# Redesigning a minibinder against ribosomal protein bS6

The target is small ribosomal subunit protein bS6 from Ehrlichia ruminantium.

Target sequence: MPLYEFTFIAQQGLTQYELEGLVKGLSSLLTKNGAELLKYEYWGLLDFAYAIDKMNKGHYCMMYIRSSSTSMDEFKRKVRLNEDVLRFLCLKRDKLPEGDSLMVQASQA

Starting binder: QNLRVPFPPDVAKKILSLAQKGDDEEIFEVAKKYAAKVGNYTRKQIIIAYFNAVRQGEQIVKEEAEANQ

A model of the two together, with the target as the first chain:
Amino acid sequence: MPLYEFTFIAQQGLTQYELEGLVKGLSSLLTKNGAELLKYEYWGLLDFAYAIDKMNKGHYCMMYIRSSSTSMDEFKRKVRLNEDVLRFLCLKRDKLPEGDSLMVQASQA
Amino acid sequence: QNLRVPFPPDVAKKILSLAQKGDDEEIFEVAKKYAAKVGNYTRKQIIIAYFNAVRQGEQIVKEEAEANQ
Repeated sequence: MPLYEFTFIAQQGLTQYELEGLVKGLSSLLTKNGAELLKYEYWGLLDFAYAIDKMNKGHYCMMYIRSSSTSMDEFKRKVRLNEDVLRFLCLKRDKLPEGDSLMVQASQA
Repeated sequence: QNLRVPFPPDVAKKILSLAQKGDDEEIFEVAKKYAAKVGNYTRKQIIIAYFNAVRQGEQIVKEEAEANQ
């Protein structure tokens, strides 16, 4: 089953609890459609290099997902409707860029 | 911040144009190629640079629109 590296930016105004709720909701959408969340990383509330509309920061979040292309397309469609997600980048992977095995790195979190 | 100097305007506009077409793989390859020219960066740093390049392109479009007013 294909692997995806799904990275997204959530709007700066979310509290930690609201962000956790967003992530849990996205995880539930994945599992509801038969996908599996392999890893989640929070990269922090980072400054943008360019402020637009007074927004100068965002919550950077990363998910490694095992999913069919059909399930992943549905997930992306639903994420596009979420007002708290500013942008995402979804890259299909044959394997993770660091290391030769997914399981070796996932257990270290 | 982990980000380095932003992409040049022509690179940022190209990335924005590709982002509007929805070709995530091609966009990421452009960002990777440029990042390799200016330094040694991790995949995480390159992904962050991609998002900044998209915002840089959006800022350029906004500035062009304001200049027409």

All structures and binding changes here are computed from modelled interfaces, not measured.

## Step 1: R4H

Binder R4 lies in a loop and has no steady contact with the target. Replacing it with histidine leaves predicted affinity about the same. H4 rests against target A49, a contact that apparently adds little. The starting design remains the incumbent, the best design so far.

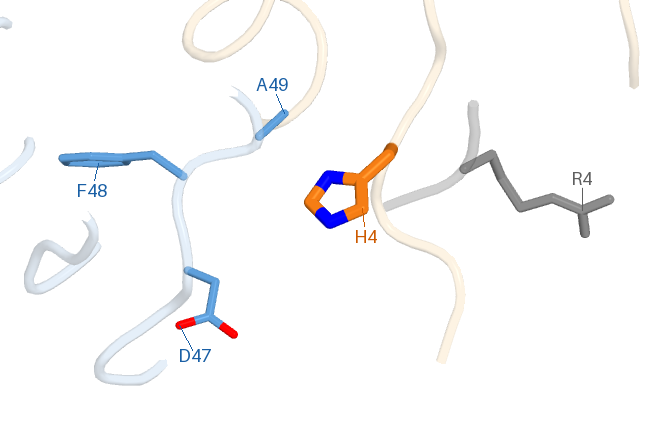
R4H near target D47, F48 and A49, with the old side chain gray, the new one orange and target residues blue. These views use one predicted model apiece and draw its polar contacts as dashes; only those that persist from model to model count as bonds in the text.

## Step 2: F28W and R43F

Binder F28, in helix 2, touches target L91. Binder R43, in helix 3, forms a salt bridge with target E5 and lies against the like-charged R93. With both replacements the design is predicted to bind worse and is dropped. The model cannot place it reliably, so its contacts are unknown. Losing the salt bridge or crowding the interface could be responsible.

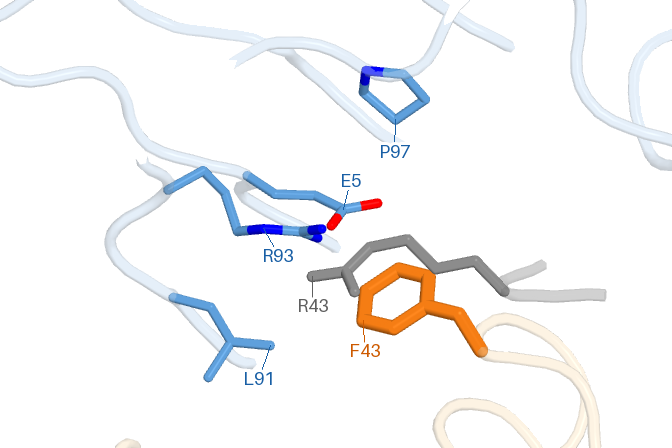
R43F with target E5, L91, R93 and P97.

## Step 3: K44R

Binder K44, in helix 3, lies against target W43. With arginine here, predicted affinity is essentially unchanged, and the incumbent stays. R44 keeps that contact and adds a salt bridge to target E41, while binder R4 gains a hydrogen bond to the backbone of target F48. The cost of taking charged groups out of water may offset these gains.

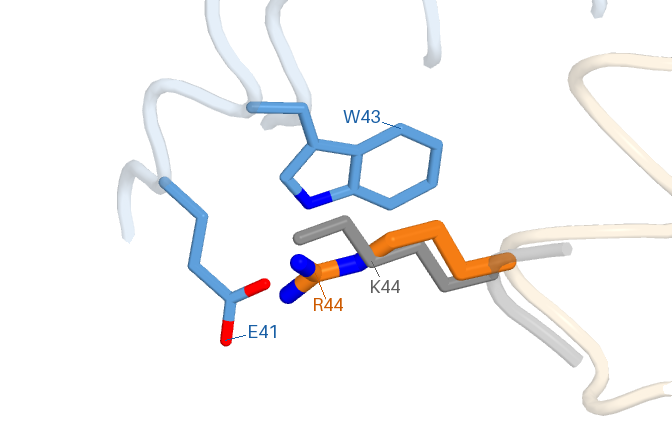
K44R beside target E41 and W43.

## Step 4: E25F, I47M and Q56P

Binder E25, in helix 2, touches target L91 and hydrogen-bonds to the K92 backbone. In helix 3, binder I47 sits against target T7, W43 and L89, and binder Q56 hydrogen-bonds to target Y50. Predicted affinity falls sharply, and the replacements are discarded. No dependable bound structure emerges. Proline tends to disrupt helices, making Q56P a plausible cause, but the effects cannot be separated.

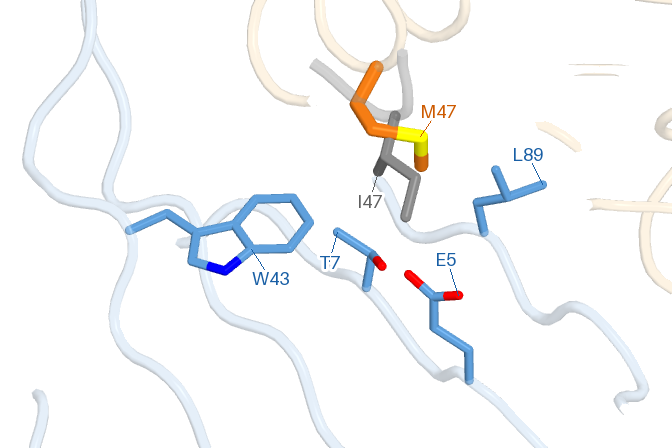
I47M among target E5, T7, W43 and L89.

## Step 5: E25Q

This replacement removes the charge of binder E25, which contacts target L91 and the K92 backbone. The variant is predicted to bind about as well as the incumbent and is not kept. Q25 loses the L91 contact but preserves the backbone hydrogen bond, suggesting that a negative charge is not essential here.

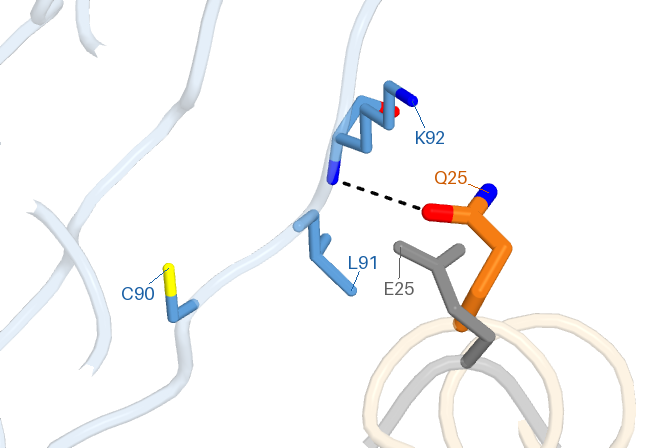
E25Q alongside target C90, L91 and K92.

## Step 6: P6Q, N52Y and R55Q

Binder P6, in a loop, has no steady target contact. In helix 3, binder N52 hydrogen-bonds to the backbone of target A49, while binder R55 touches target F48 and I52 and bonds to the backbone of target Y50 and M55. Predicted affinity holds roughly level, so the incumbent stands.

The binder shifts on the target. Its Y52 meets target F48 and A49, and its Q55 touches F48 and bonds to the A49 backbone; Q6 remains unengaged. Binder Q56 loses its hydrogen bond, and binder K62 its salt bridge to target D53. The new contacts may balance the lost ones.

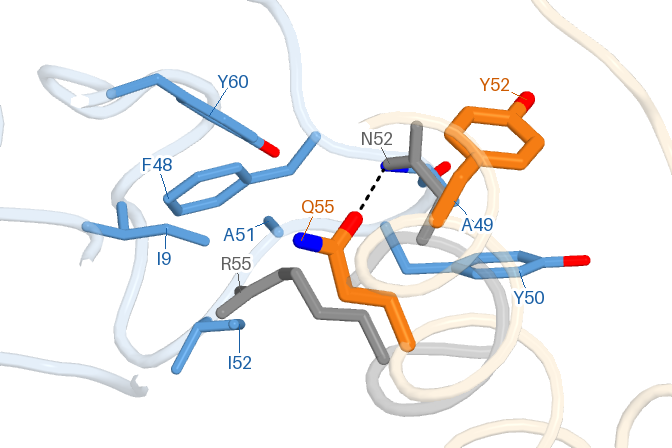
R55Q and N52Y near target F48, A49, Y50 and I52.

## Step 7: T42N and V54A

Binder T42 is a loop residue without a steady target contact, and binder V54, in helix 3, touches target R87. Predicted affinity rises, and this variant becomes the incumbent.

N42 makes no steady contact either, and A54 still reaches R87. Binder I27 now meets target L89 and binder Y50 meets target R87, although binder F51 loses touch with L89 and binder Q56 loses its hydrogen bond. A smaller residue at 54 may let its neighbors settle differently, but neither replacement is tested alone.

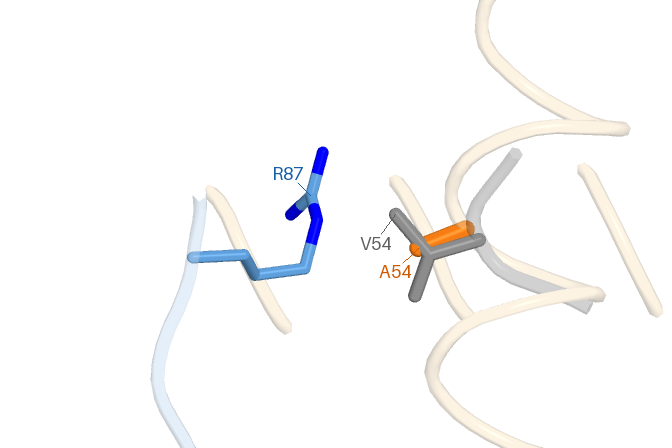
V54A next to target R87.

## Step 8: A19L and K44R

Binder A19, in helix 1, only grazes target R87, and binder K44 rests on target W43. The variant is expected to be a weaker binder and is set aside. R44 again pairs with target E41, while L19 remains marginal. Binder I48 gains target L46 and binder F51 regains target L89, but the contacts gained in step 7 disappear. Since K44R was neutral earlier, the bulkier L19 is the likelier cause, though the background differs.

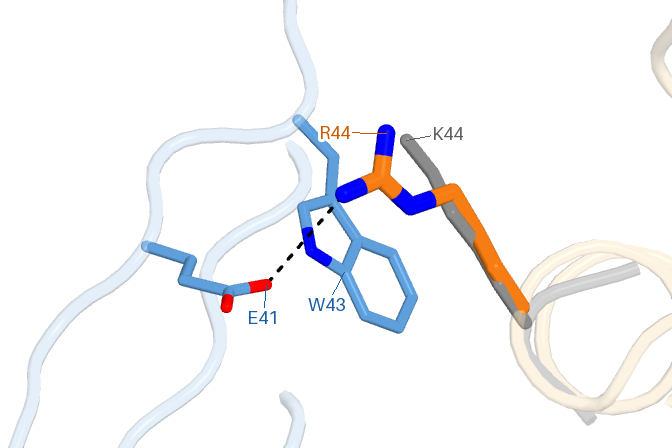
K44R with target E41 and W43.

## Step 9: R4H, K44R and A49I

In the incumbent, binder R4 brushes target D47, F48 and A49, and binder K44 touches target W43. The binder's own A49, in helix 3, has no steady target contact. This combination is predicted to bind better, and all three replacements are carried forward.

H4 lies against target A49, R44 bridges to target E41, and I49 finds no steady partner. Binder I47 gains target L91, and binder F51 recovers target L89. R4H and K44R were each neutral in the starting design, so the gain may reflect an indirect effect of I49 or the combination.

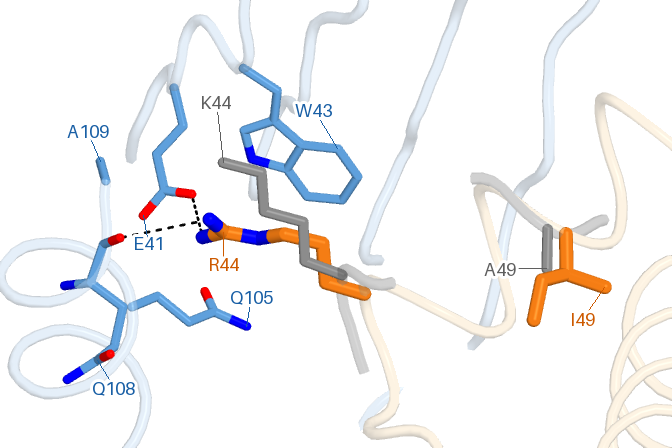
K44R and A49I with target E41, W43, Q105, Q108 and A109.

## Step 10: R55Q

Binder R55 lies along target F48 and I52 and hydrogen-bonds to the backbone of target Y50 and M55. With glutamine as the only change, predicted affinity falls steeply, and R55 stays. Q55 retains the nonpolar contacts but loses the backbone bonds, probably because it lacks arginine's reach and array of donors. In step 6 this replacement was tolerated, but with accompanying changes, a shifted binder and an alternative backbone bond.

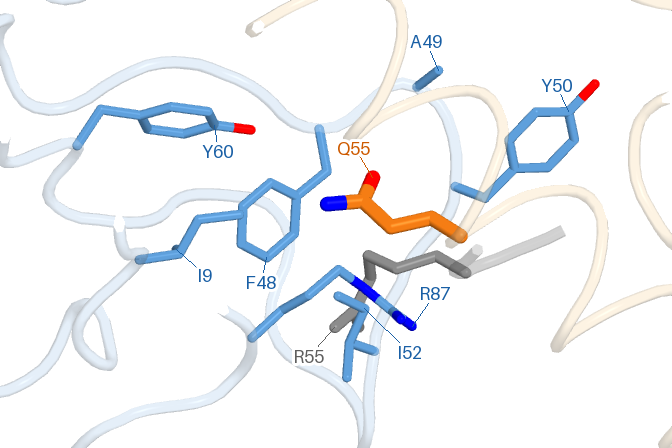
R55Q amid target F48, A49, Y50 and I52.

## Step 11: R44L and F51D

Binder R44 contacts target E41 and W43. Binder F51, in helix 3, nestles among target T7, I9, Y60, R87, F88 and L89. The variant is predicted to bind worse and is rejected.

L44 touches target W43 and M103 but cannot form the salt bridge. D51 pairs with target R87, hydrogen-bonds to Y60 and still touches I9, yet covers less of the patch, and binder R55 loses its backbone bonds. The new polar contacts seem not to repay these losses.

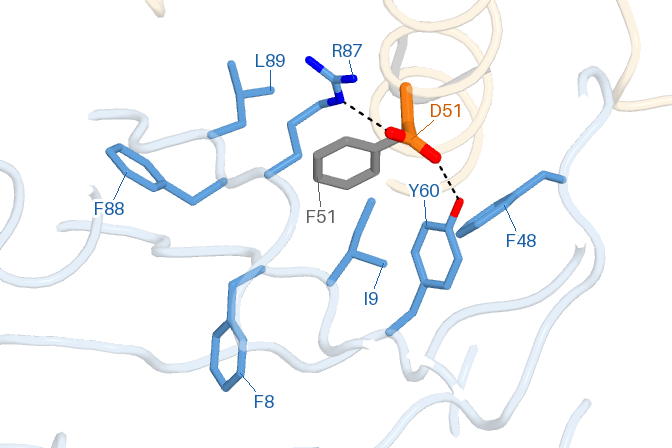
F51D among target I9, Y60, R87, F88 and L89.

## Step 12: P6K

Binder P6, in its loop, now makes glancing contact with target Y50. Predicted affinity rises with lysine, which joins the incumbent. K6 touches Y50 just as faintly, so the contacts do not explain the improvement.

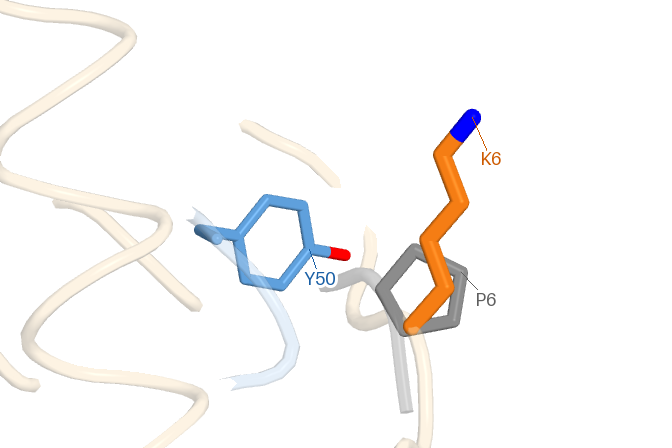
P6K near target Y50.

## Step 13: R55V and Q56V

Binder R55 bonds to the backbone of target Y50 and M55, and binder Q56 leans on target Y50. The double valine variant is expected to be a much weaker binder, leaving the incumbent in place. Both valines touch target Y50, and V55 also meets target I52, but the arginine's hydrogen bonds vanish, as does that of binder N52. These losses probably matter, and valine's poor fit in helices may add to the cost.

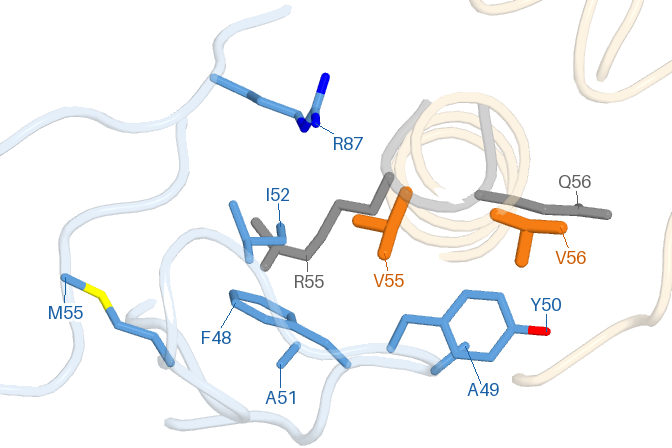
R55V and Q56V beside target F48, Y50, I52 and M55.

## Step 14: I27V

Binder I27, in helix 2, sits against target L89. Shortened to valine, it gives a design that is predicted to bind better and becomes the incumbent. V27 only skims L89. Relief of crowding is conceivable, but no new contact accounts for the gain.

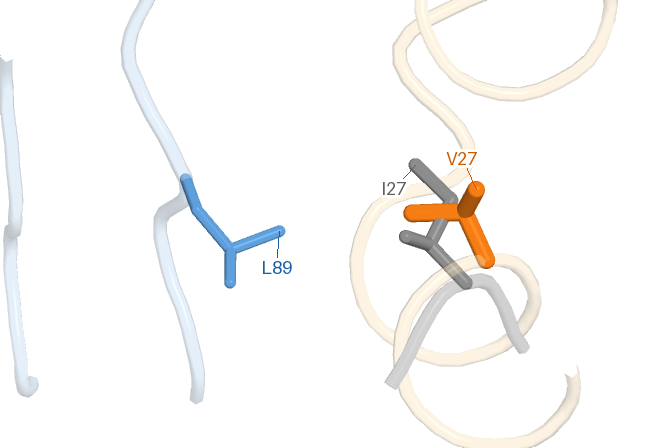
I27V next to target L89.

## Step 15: N52D and R55Q

Binder N52 hydrogen-bonds to the backbone of target A49, and binder R55 to that of target Y50 and M55. Predicted affinity falls, and neither replacement is kept. D52 preserves its bond, and Q55 reaches the Y50 backbone but not M55. Binder E58 also loses contact with target I52. As in step 10, glutamine appears to be an incomplete substitute, and the surviving bond may explain the milder drop.

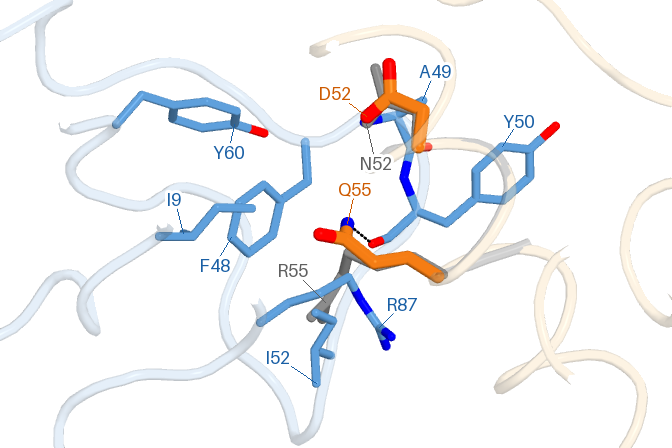
R55Q and N52D near target F48, A49, Y50 and I52.

## Step 16: E25K, F28E and Q56H

Binder E25 and F28 both touch target L91, E25 also bonds to the target K92 backbone, and binder Q56 contacts target Y50. The variant is predicted to bind far worse and is discarded.

K25 loses the hydrogen bond and scarcely reaches L91. E28 keeps its L91 contact and pairs with target R93, while H56 hydrogen-bonds to target Y50. Losing the backbone bond and the aromatic ring plausibly outweighs these additions.

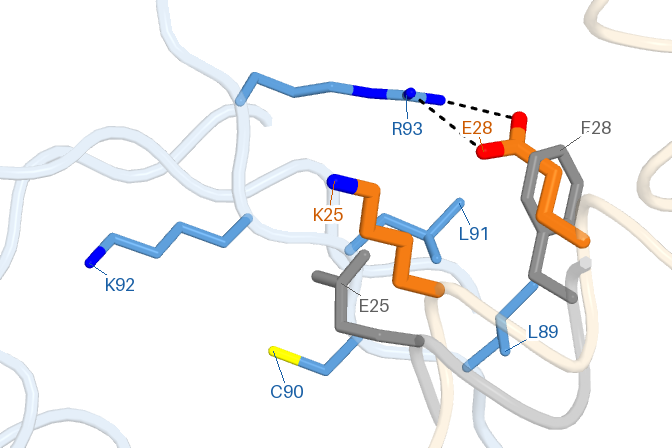
F28E and E25K along target L89, C90, L91, K92 and R93.

## Step 17: A19L, E25D and N52Q

Binder A19 grazes target R87, while binder E25 and N52 bond to the backbone of target K92 and A49, respectively. Predicted affinity falls a long way, and the incumbent is retained.

Q52 bonds to the backbone of target D47 and A49, but the shorter D25 loses its hydrogen bond. L19 stays peripheral, and binder Y50 loses target R87, as in step 8. Both E25D and A19L are suspects, although neither is isolated.

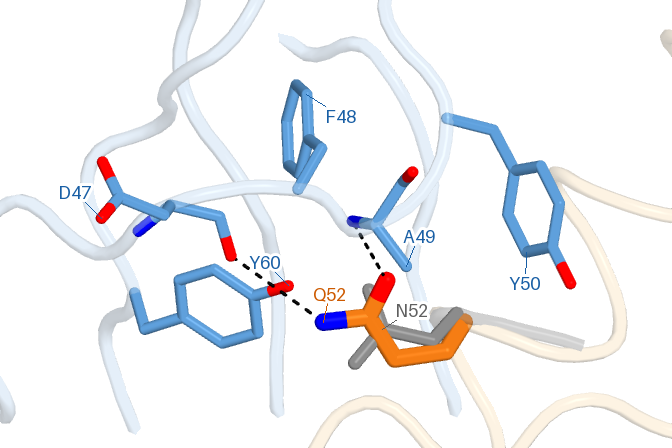
N52Q with target D47, F48, A49, Y50 and Y60.

## The final design and what the target favors

The best design is the incumbent from step 14, carrying R4H, P6K, I27V, T42N, K44R, A49I and V54A. It is expected to be a far stronger binder than the starting design, and its interface is modelled with confidence.

Final binder: QNLHVKFPPDVAKKILSLAQKGDDEEVFEVAKKYAAKVGNYNRRQIIIIYFNAARQGEQIVKEEAEANQ

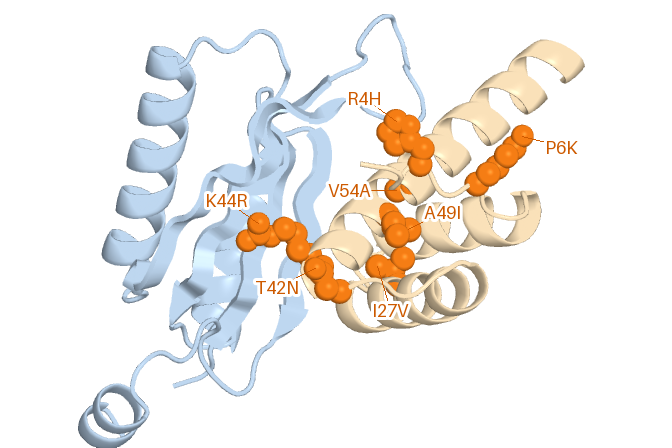
The final complex, with the target pale blue, the binder pale orange and side chains that differ from the start as orange spheres.

The predictions favor a nonpolar center on binder helix 3, where I47, I48 and the aromatic F51 cover the target's strands around T7, I9, W43, Y60 and L89. Binder F28 extends this surface to target L91. Around it, binder R43, R44, E58 and K62 pair with target E5, E41, R87 and D53, respectively, though an added salt bridge alone need not raise predicted affinity.

They also favor side chains that reach the target's backbone. Arginine at binder position 55 has the clearest support, with asparagine at 52 bonding to the same target loop. On helix 2, binder D24 bonds to target C90, and either glutamate or glutamine at 25 reaches target K92.

At the binder's margins, the predictions favor valine at 27, lysine at 6 and, together with N42, alanine at 54. They disfavor shortening R55 without compensating changes. On evidence from combined replacements only, they also argue against acidic residues at 28 or 51, leucine at 19, proline at 56, and any residue at 25 that gives up the backbone hydrogen bond.